# Side-chain substitutions in a minibinder against adenosylcobinamide kinase

The target was adenosylcobinamide kinase from Eubacteriales, an enzyme of cobalamin biosynthesis. The site was a surface made mostly of loops and helices, with a mix of aromatic, polar and charged side chains.

Target sequence: MFILVTGGAASGKSQHAERLLCERAREGSRLYLATMQPFGAEAQARMLRHHALRAGKGFQTVERYTDLTHIELPEKMYDGILLECMSTLLANEIFSPDGAGEEAVSAILQAVDSLYPRCCQTLVVVTNEIFSDGIEYPAQTMQYMKQLAQLNAVLAQKADIVVHSVCGILLPLKGADLL

Starting binder, 71 residues in three helices: MRSRAEIDAEINEYRRQLLNAYNYADDEGDEGDAELMERLKELLRQAEVEDDPDEWFELAEEALEEFDERR

Modelled complex:
């Protein structure tokens, strides 16, 4: 099962994504793929706290900020993988010196194909909707926004279930009968 | 003495960090972040057109440090 969870900041999407993963994986193996790179000691301390909280819920955690195609996972197969999130992964792939640059979208899609269904029974992917304000941004930020929209559109076509989280409410856009 | 390419790379690194902060998926509902989120977005709006980017770097670093402390 491939589930795409989309929404804005503070929309409740992380809680819904975790709940959906736990429901599908049941008491099986769970992996959390974290794509946000912490900076500074306070961010790193907070990340360690989150790892411990997720471990109490039966998650293994892997941090990977670019190049998920060549990721080494602790297990060969998981009942559920939660990837959080595509919008930070894309920013890293486009703007990091170690990223895929112009090939960022294709590299991420290859990574998704390498994870599901080969490495997990259920994949839940969190992504963001950003900057729907009609304001003109600099060219590199506009390119990021365009590539994120392209990435999300392809992911939505691949997913069995697409849900939109808004104000803590989950709106099924695709595969509502599979929830 | 920094070249234009080095300046552009530094702007891109701050852009990456600002996008990461803005896209952070911790949905625990901290409404106090609304003003900070607008500052992050405004910094992203300003990022390209800097003849002298040092003030922008300081403002970006300040906003990222505040985001980090609130989380």
């Amino acid at each position: 099962m491939f589930i795409l969870v989309t929404g804005g900041a503070a929309s409740g999407k992380s809680q819904h994504a975790e709940r959906l993963l736990c429901e599908r994986a049941r008491e099986g193996s769970r992996l959390y793929l974290a794509t946000m790179q912490p900076f500074g000691a306070e961010a790193q301390a907070r990340m360690l706290r989150h790892h411990a909280l997720r471990a109490g819920k039966g998650f293994q955690t892997v941090e990977r900020y670019t190049d998920l195609t060549h990721i080494e996972l602790p297990e060969k197969m998981y009942d559920g993988i939660l990837l959080e999130c595509m919008s930070t992964l894309l920013a890293n792939e486009i703007f990091s010196p170690d990223g895929a640059g112009e090939e960022a979208v294709s590299a991420i899609l290859q990574a998704v194909d390498s994870l599901y269904p080969r490495c997990c029974q259920t994949l839940v992917v969190v992504t963001n909707e950003i900057f729907s304000d009609g304001i003109e941004y600099p060219a590199q930020t506009m390119q990021y926004m365009k590539q994120l929209a392209q990435l999300n559109a392809v992911l939505a076509q691949k997913a069995d279930i697409v849900v939109h989280s808004v104000c803590g409410i989950l709106l099924p856009l695709k595969g509502a009968d599979l929830l | 003495m920094r070249s234009r390419a080095e300046i552009d790379a530094e702007i891109n690194e701050y852009r990456r960090q600002l996008l990461n902060a803005y896209n952070y998926a911790d949905d625990e509902g901290d409404e106090g972040d609304a003003e900070l989120m607008e500052r992050l977005k405004e910094l992203l709006r300003q990022a390209e057109v800097e003849d002298d980017p040092d003030e922008w770097f300081e403002l970006a670093e300040e906003a990222l440090e505040e985001f980090d402390e609130r989380r």

The structures and effects described here came from structure prediction, and no binding was measured.

In the starting model, the binder's first helix supplied most of the interface, meeting target residues that included Asn92, Phe95, Asn128 and Tyr144. The second helix lay against the target loop running from Phe131 to Pro138, and the third reached target Phe39, Ala43 and Arg46. Each mutant was made from, and compared with, the current lead, meaning the best design up to that point.

## 1. N23T

Applied to the starting binder, N23T was predicted to be neutral for binding the target. Binder Asn23, in the first helix, had rested against target Ser87 and hydrogen-bonded to Asn128 and Tyr144. Threonine touched target Ser87 and Thr88 without making those bonds, and the backbone bond from binder Ala25 to target Ser14 also disappeared. These hydrogen bonds may have been worth little, since polar groups must give up water to form them. The starting design remained the current lead.

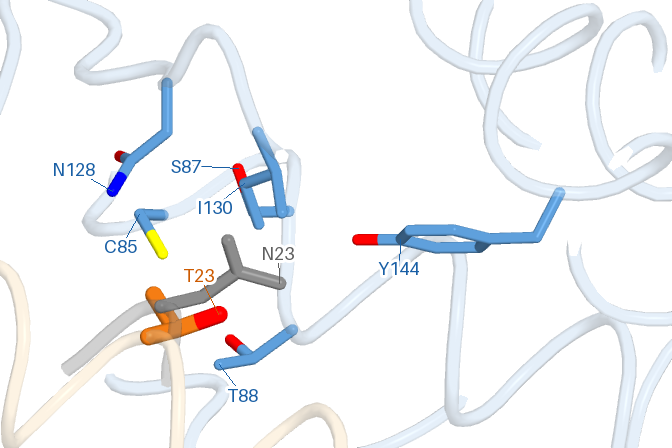
N23T, with the old side chain in gray, the new one in orange, and target residues including Ser87, Thr88 and Asn128 in blue. The close-ups each come from a single predicted structure, whose polar contacts are dashed; the text follows the consensus of the predictions, so the two can differ.

## 2. N20F+E48P

Under N20F+E48P, the predicted affinity moved downward. In the first helix, binder Asn20 had hydrogen-bonded to target Asn92, whereas phenylalanine lay against target Met36, Gln37 and Phe39 with no such bond. Binder Glu48, in a loop, had touched target Pro138 and bonded to the backbone of Ala139, while proline made no lasting contact. Either loss could have outweighed the gains elsewhere, which included a salt bridge from binder Asp26 to target Lys13. Neither substitution was kept.

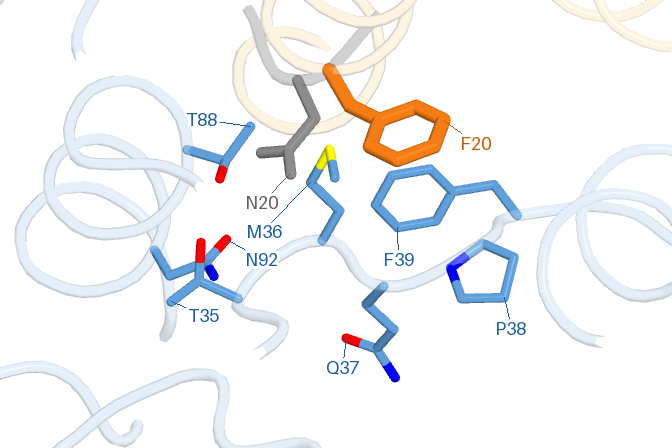
N20F beside target Met36, Gln37, Phe39 and Asn92.

## 3. N23F

The computed consequence of N23F was strengthened binding. Binder Phe23 gave up the asparagine's hydrogen bonds but stayed against target Ser87 and Asn128, and it packed with the rings of target Phe131 and Tyr144. Nearby, binder Asn20 gained a bond to the backbone of target Gln37. A large ring probably suited this partly aromatic surface by burying area that neither asparagine nor threonine could cover. This mutant became the current lead.

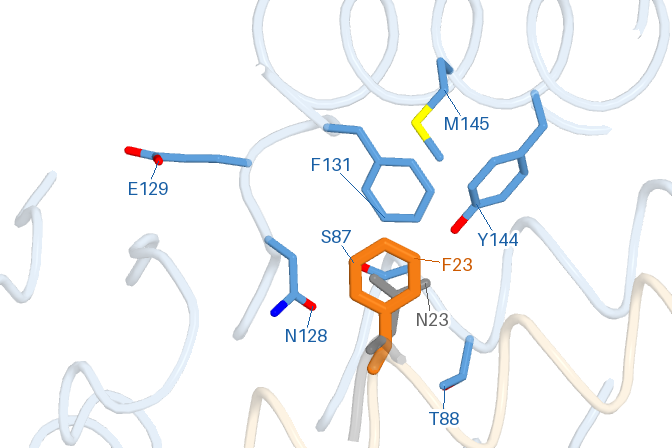
N23F among target Ser87, Asn128, Phe131 and Tyr144.

## 4. L19F+D68E

Applied to the current lead, L19F+D68E was predicted to be strongly detrimental to binding. In the first helix, binder Phe19 kept the leucine's contacts with target Ala91, Phe95 and Tyr144 and also reached Phe131, which binder Phe23 no longer touched. In the third helix, lengthening Asp68 to glutamate shifted its hydrogen bonds from the backbone of target Glu42 and Ala43 to that of Ala41 and Glu42. This mutant alone could not apportion the damage, and both substitutions were dropped.

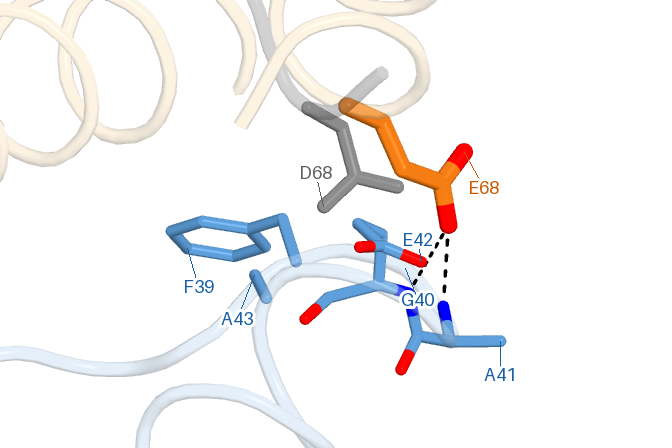
D68E next to target Gly40, Ala41, Glu42 and Ala43.

## 5. F23D+E48D

Under F23D+E48D, the modelled affinity moved sharply downward. Binder Asp23 hydrogen-bonded to target Ser87 and Asn128 but lost the packing against Phe131 and Tyr144. Binder Asp48 touched target Pro138, as the glutamate had. Position 23 was the likelier cause, because a ring had been exchanged for a charge that is costly to bury, although neither substitution was tested alone. The current lead stood.

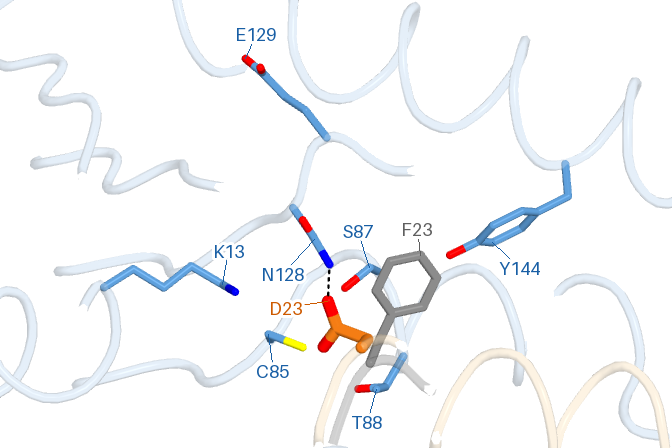
F23D with target Ser87, Thr88, Asn128 and Tyr144.

## 6. L19F

The predicted consequence of L19F alone was weakened binding. Again the new ring reached target Phe131 while binder Phe23 lost it. Binder Arg15 also lost its bond to target Thr141, and binder Leu44 parted from target Tyr137. The bulkier residue apparently gained contact at its neighbours' expense, and leucine was retained. The loss was smaller than with L19F+D68E, suggesting that D68E had added harm in that pair.

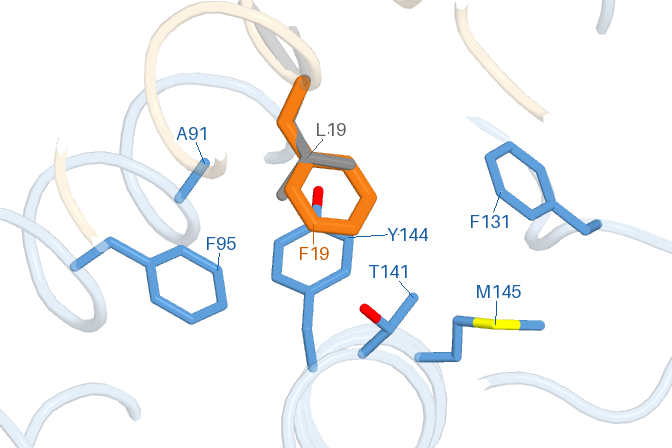
L19F among target Ala91, Phe95, Phe131 and Tyr144.

## 7. R45S

R45S was predicted to be neutral for binding the target. Binder Arg45, in the second helix, had lain across target Ile135 and Tyr137, and serine kept only the contact with Tyr137. The arginine had formed no salt bridge or hydrogen bond with the target, which may explain why its charge and length were dispensable. The substitution was not carried forward.

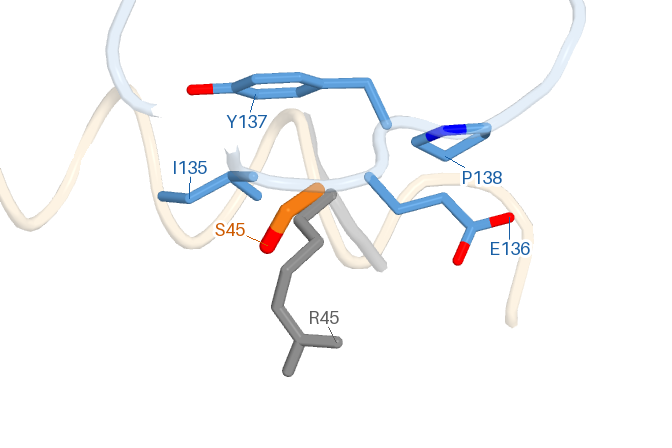
R45S alongside target Ile135, Glu136, Tyr137 and Pro138.

## 8. L19H+N20K

Under L19H+N20K, the computed affinity fell steeply. Binder Leu19 had occupied a hydrophobic patch, and binder Asn20 had bonded to target Asn92 and the backbone of Gln37. The mutant could not be placed reliably on the target, so there were no new contacts to interpret. A polar ring may have suited the patch poorly, or a long, charged lysine may have failed to replace the asparagine's bonds. The pair was discarded.

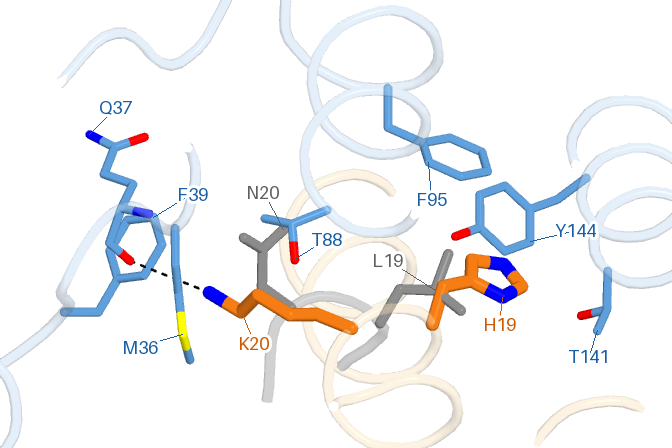
L19H+N20K with target Gln37, Thr88, Phe95 and Tyr144.

## 9. D26R

The modelled consequence of D26R was preserved binding. In the current lead, Asp26 of the first helix formed a salt bridge with target Lys13 and hydrogen bonds to Asn128 and the backbone of Ala9. Arginine lost all of these and simply rested on target Gly8. The contacts did not explain why reversing the charge cost so little. The current lead was unchanged.

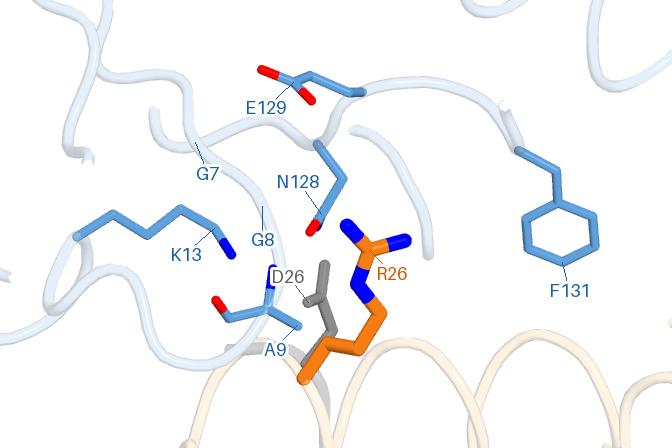
D26R near target Gly8, Ala9, Lys13 and Asn128.

## 10. E69D

Applied to this binder, E69D was expected to be neutral for binding. Binder Glu69, in the third helix, only grazed target Glu42, and aspartate did the same. Shortening a peripheral side chain while keeping its charge probably left the interface much as it was. The substitution was not adopted.

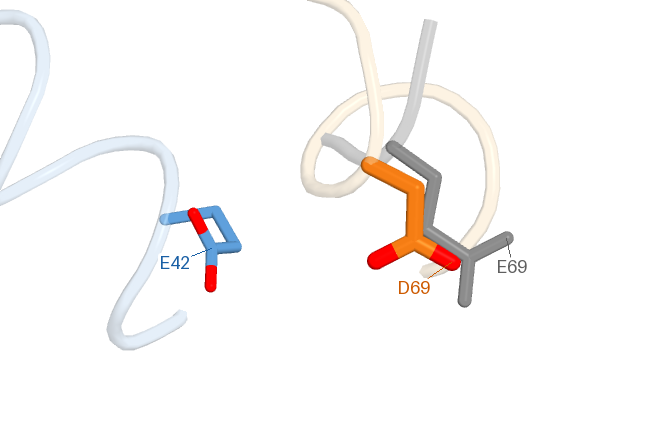
E69D and target Glu42.

## 11. K41F

Under K41F, the predicted affinity moved downward. Binder Lys41, in the second helix, had lain against target Phe131 and formed a salt bridge with Asp133. Phenylalanine did neither and met target Tyr137 instead, while binder Tyr22 and Phe23 both lost touch with target Phe131. Lysine seemed to fit this loop because it offered a hydrocarbon stem to the ring and a positive tip to the carboxylate. It stayed in the current lead.

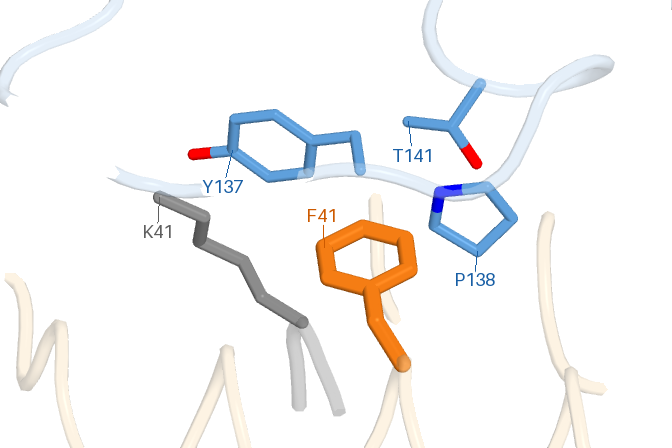
K41F, with the old binder laid onto the new pose, near target Tyr137, Pro138 and Thr141.

## 12. D27E

The computed consequence of D27E was preserved binding. Binder Asp27, in the first helix, had paired with target Lys13 and bonded to Ser14 and Asn128, but it also sat close to the negative charge of target Glu84. Glutamate lost those bonds and remained beside Glu84. Binder Arg70 meanwhile gained a backbone bond to target Arg46, though this brought like charges together. The contacts gave no clear reason for the even result, and the current lead stood.

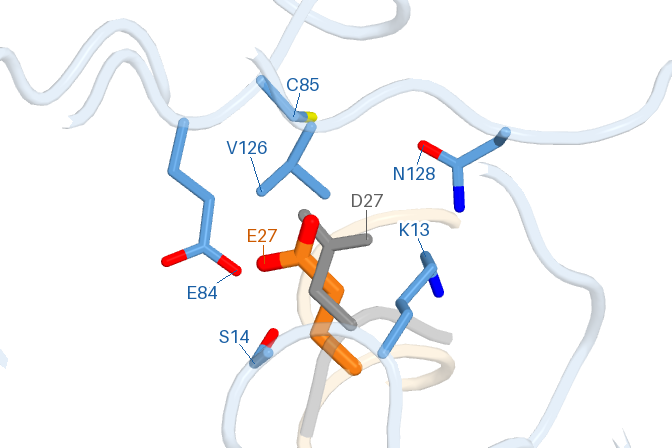
D27E among target Lys13, Ser14, Glu84 and Asn128.

## 13. R16Y

R16Y was predicted to be highly detrimental to binding the target. Binder Arg16, in the first helix, had hydrogen-bonded to target Gln37 and Asn92 while lying along Phe95 and Ser96. Tyrosine found ample packing, on target Phe39, Phe95, Ser96 and Pro97, but made neither bond. The extra surface apparently could not replace the arginine's hydrogen bonding, and the mutant was set aside.

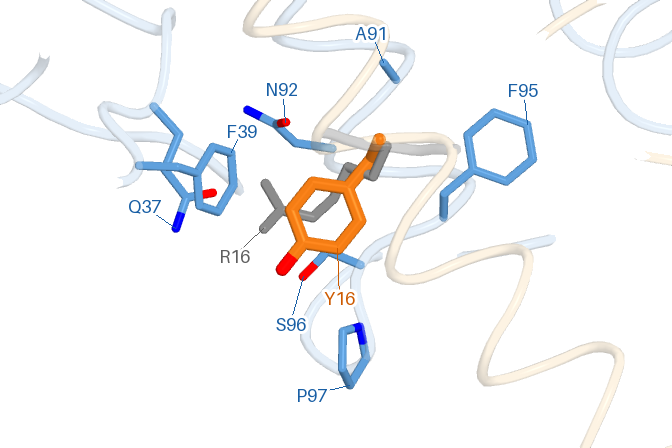
R16Y with target Gln37, Phe39, Asn92 and Phe95.

## 14. R16L

Under R16L, the modelled affinity also moved far downward. Binder Leu16 touched target Phe39, Ala91, Asn92, Phe95 and Ser96 without hydrogen bonding, and binder Tyr22 and Phe23 lost contact with target Phe131. An aromatic and an aliphatic replacement had now fared alike, pointing to the missing bonds with target Gln37 and Asn92 as a shared cause. Arginine was retained.

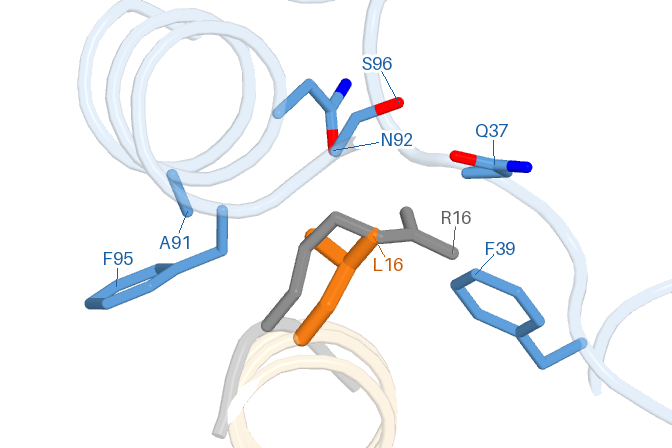
R16L with target Phe39, Ala91, Asn92 and Phe95.

## 15. D26E

The predicted consequence of D26E was strengthened binding. Binder Glu26 kept the salt bridge to target Lys13 and the bonds to Ala9 and Asn128, lost a backbone bond to Lys13, and added contact with Gly8. Binder Tyr24 also reached target Met47, and binder Glu28 reached target His50. Since arginine had been tolerated at position 26, the gain more plausibly came from a better local fit than from the salt bridge. This mutant, carrying N23F+D26E, became the current lead.

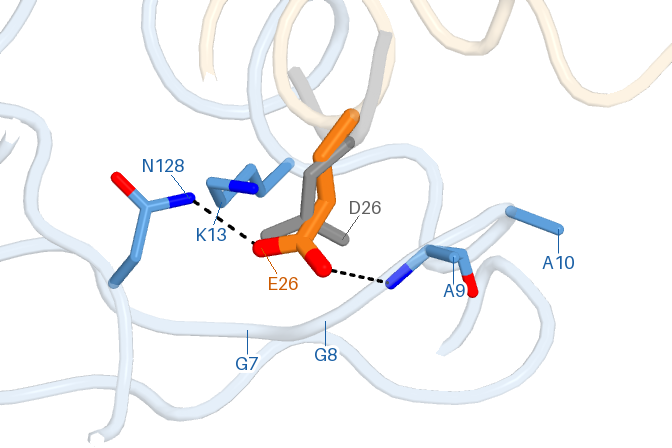
D26E beside target Gly8, Ala9, Lys13 and Asn128.

## 16. E26A+D27N

Applied to the current lead, E26A+D27N was predicted to be beneficial for binding. Binder Ala26 sat against target Ala9, and its backbone bonded to that of target Ala10. Binder Asn27 hydrogen-bonded to target Lys13 and Asn128 and, through its backbone, to Ser14. The salt bridges to target Lys13 were gone, but so were the close approaches of negative charge from binder positions 27 and 28 to target Glu84. Relief of that repulsion and a snug backbone fit were both plausible reasons, though neither substitution was isolated. Both were kept.

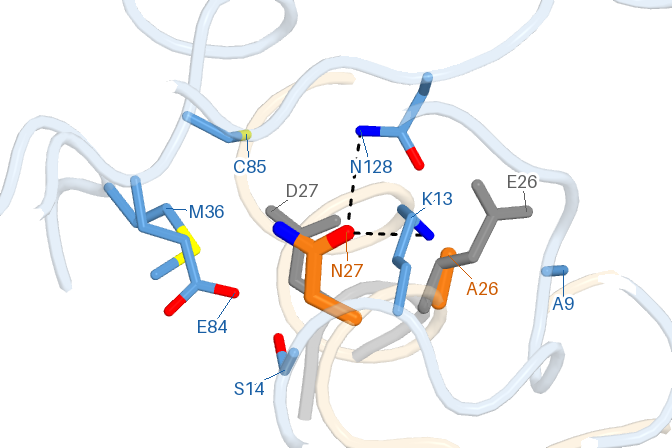
E26A+D27N among target Ala9, Lys13, Ser14, Glu84 and Asn128.

## The final design

The best design overall carried N23F+D26A+D27N relative to the start. It was predicted to bind far better than the starting binder, and its interface was modelled with confidence.

Final sequence: MRSRAEIDAEINEYRRQLLNAYFYAANEGDEGDAELMERLKELLRQAEVEDDPDEWFELAEEALEEFDERR

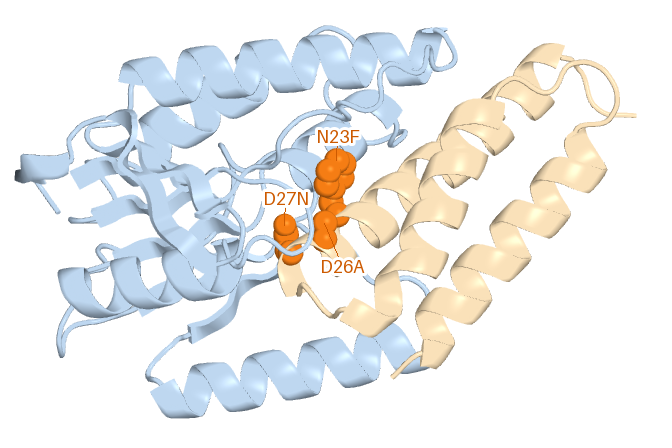
The whole final complex, with the target in pale blue, the binder in pale orange, and the side chains that differ from the start as orange spheres.

## What this target wanted from a binder

The predictions favoured an interface carried by the binder's first helix. Arg16 and probably Asn20 suited target Gln37 and Asn92 as hydrogen-bonding partners. The target's hydrophobic surface around Phe95, Phe131 and Tyr144 was best served by leucine at binder position 19 and phenylalanine at 23. Near target Ala9, Lys13 and Glu84, the preferred combination was a small residue at binder position 26 and a neutral amide at 27. On the second helix, Lys41 supplied both packing and a charge to match target Asp133, while binder positions 45 and 69 tolerated the smaller residues tried.

The predictions disfavoured hydrophobic replacements for binder Arg16 or Lys41 and extra bulk at position 19. With less certainty, because the evidence came from paired substitutions, they also disfavoured replacing binder Asn20, placing a carboxylate at 23 and lengthening Asp68. Every mutant that lost the contact between binder Phe23 and target Phe131 was predicted to bind more weakly, even when it gained packing elsewhere.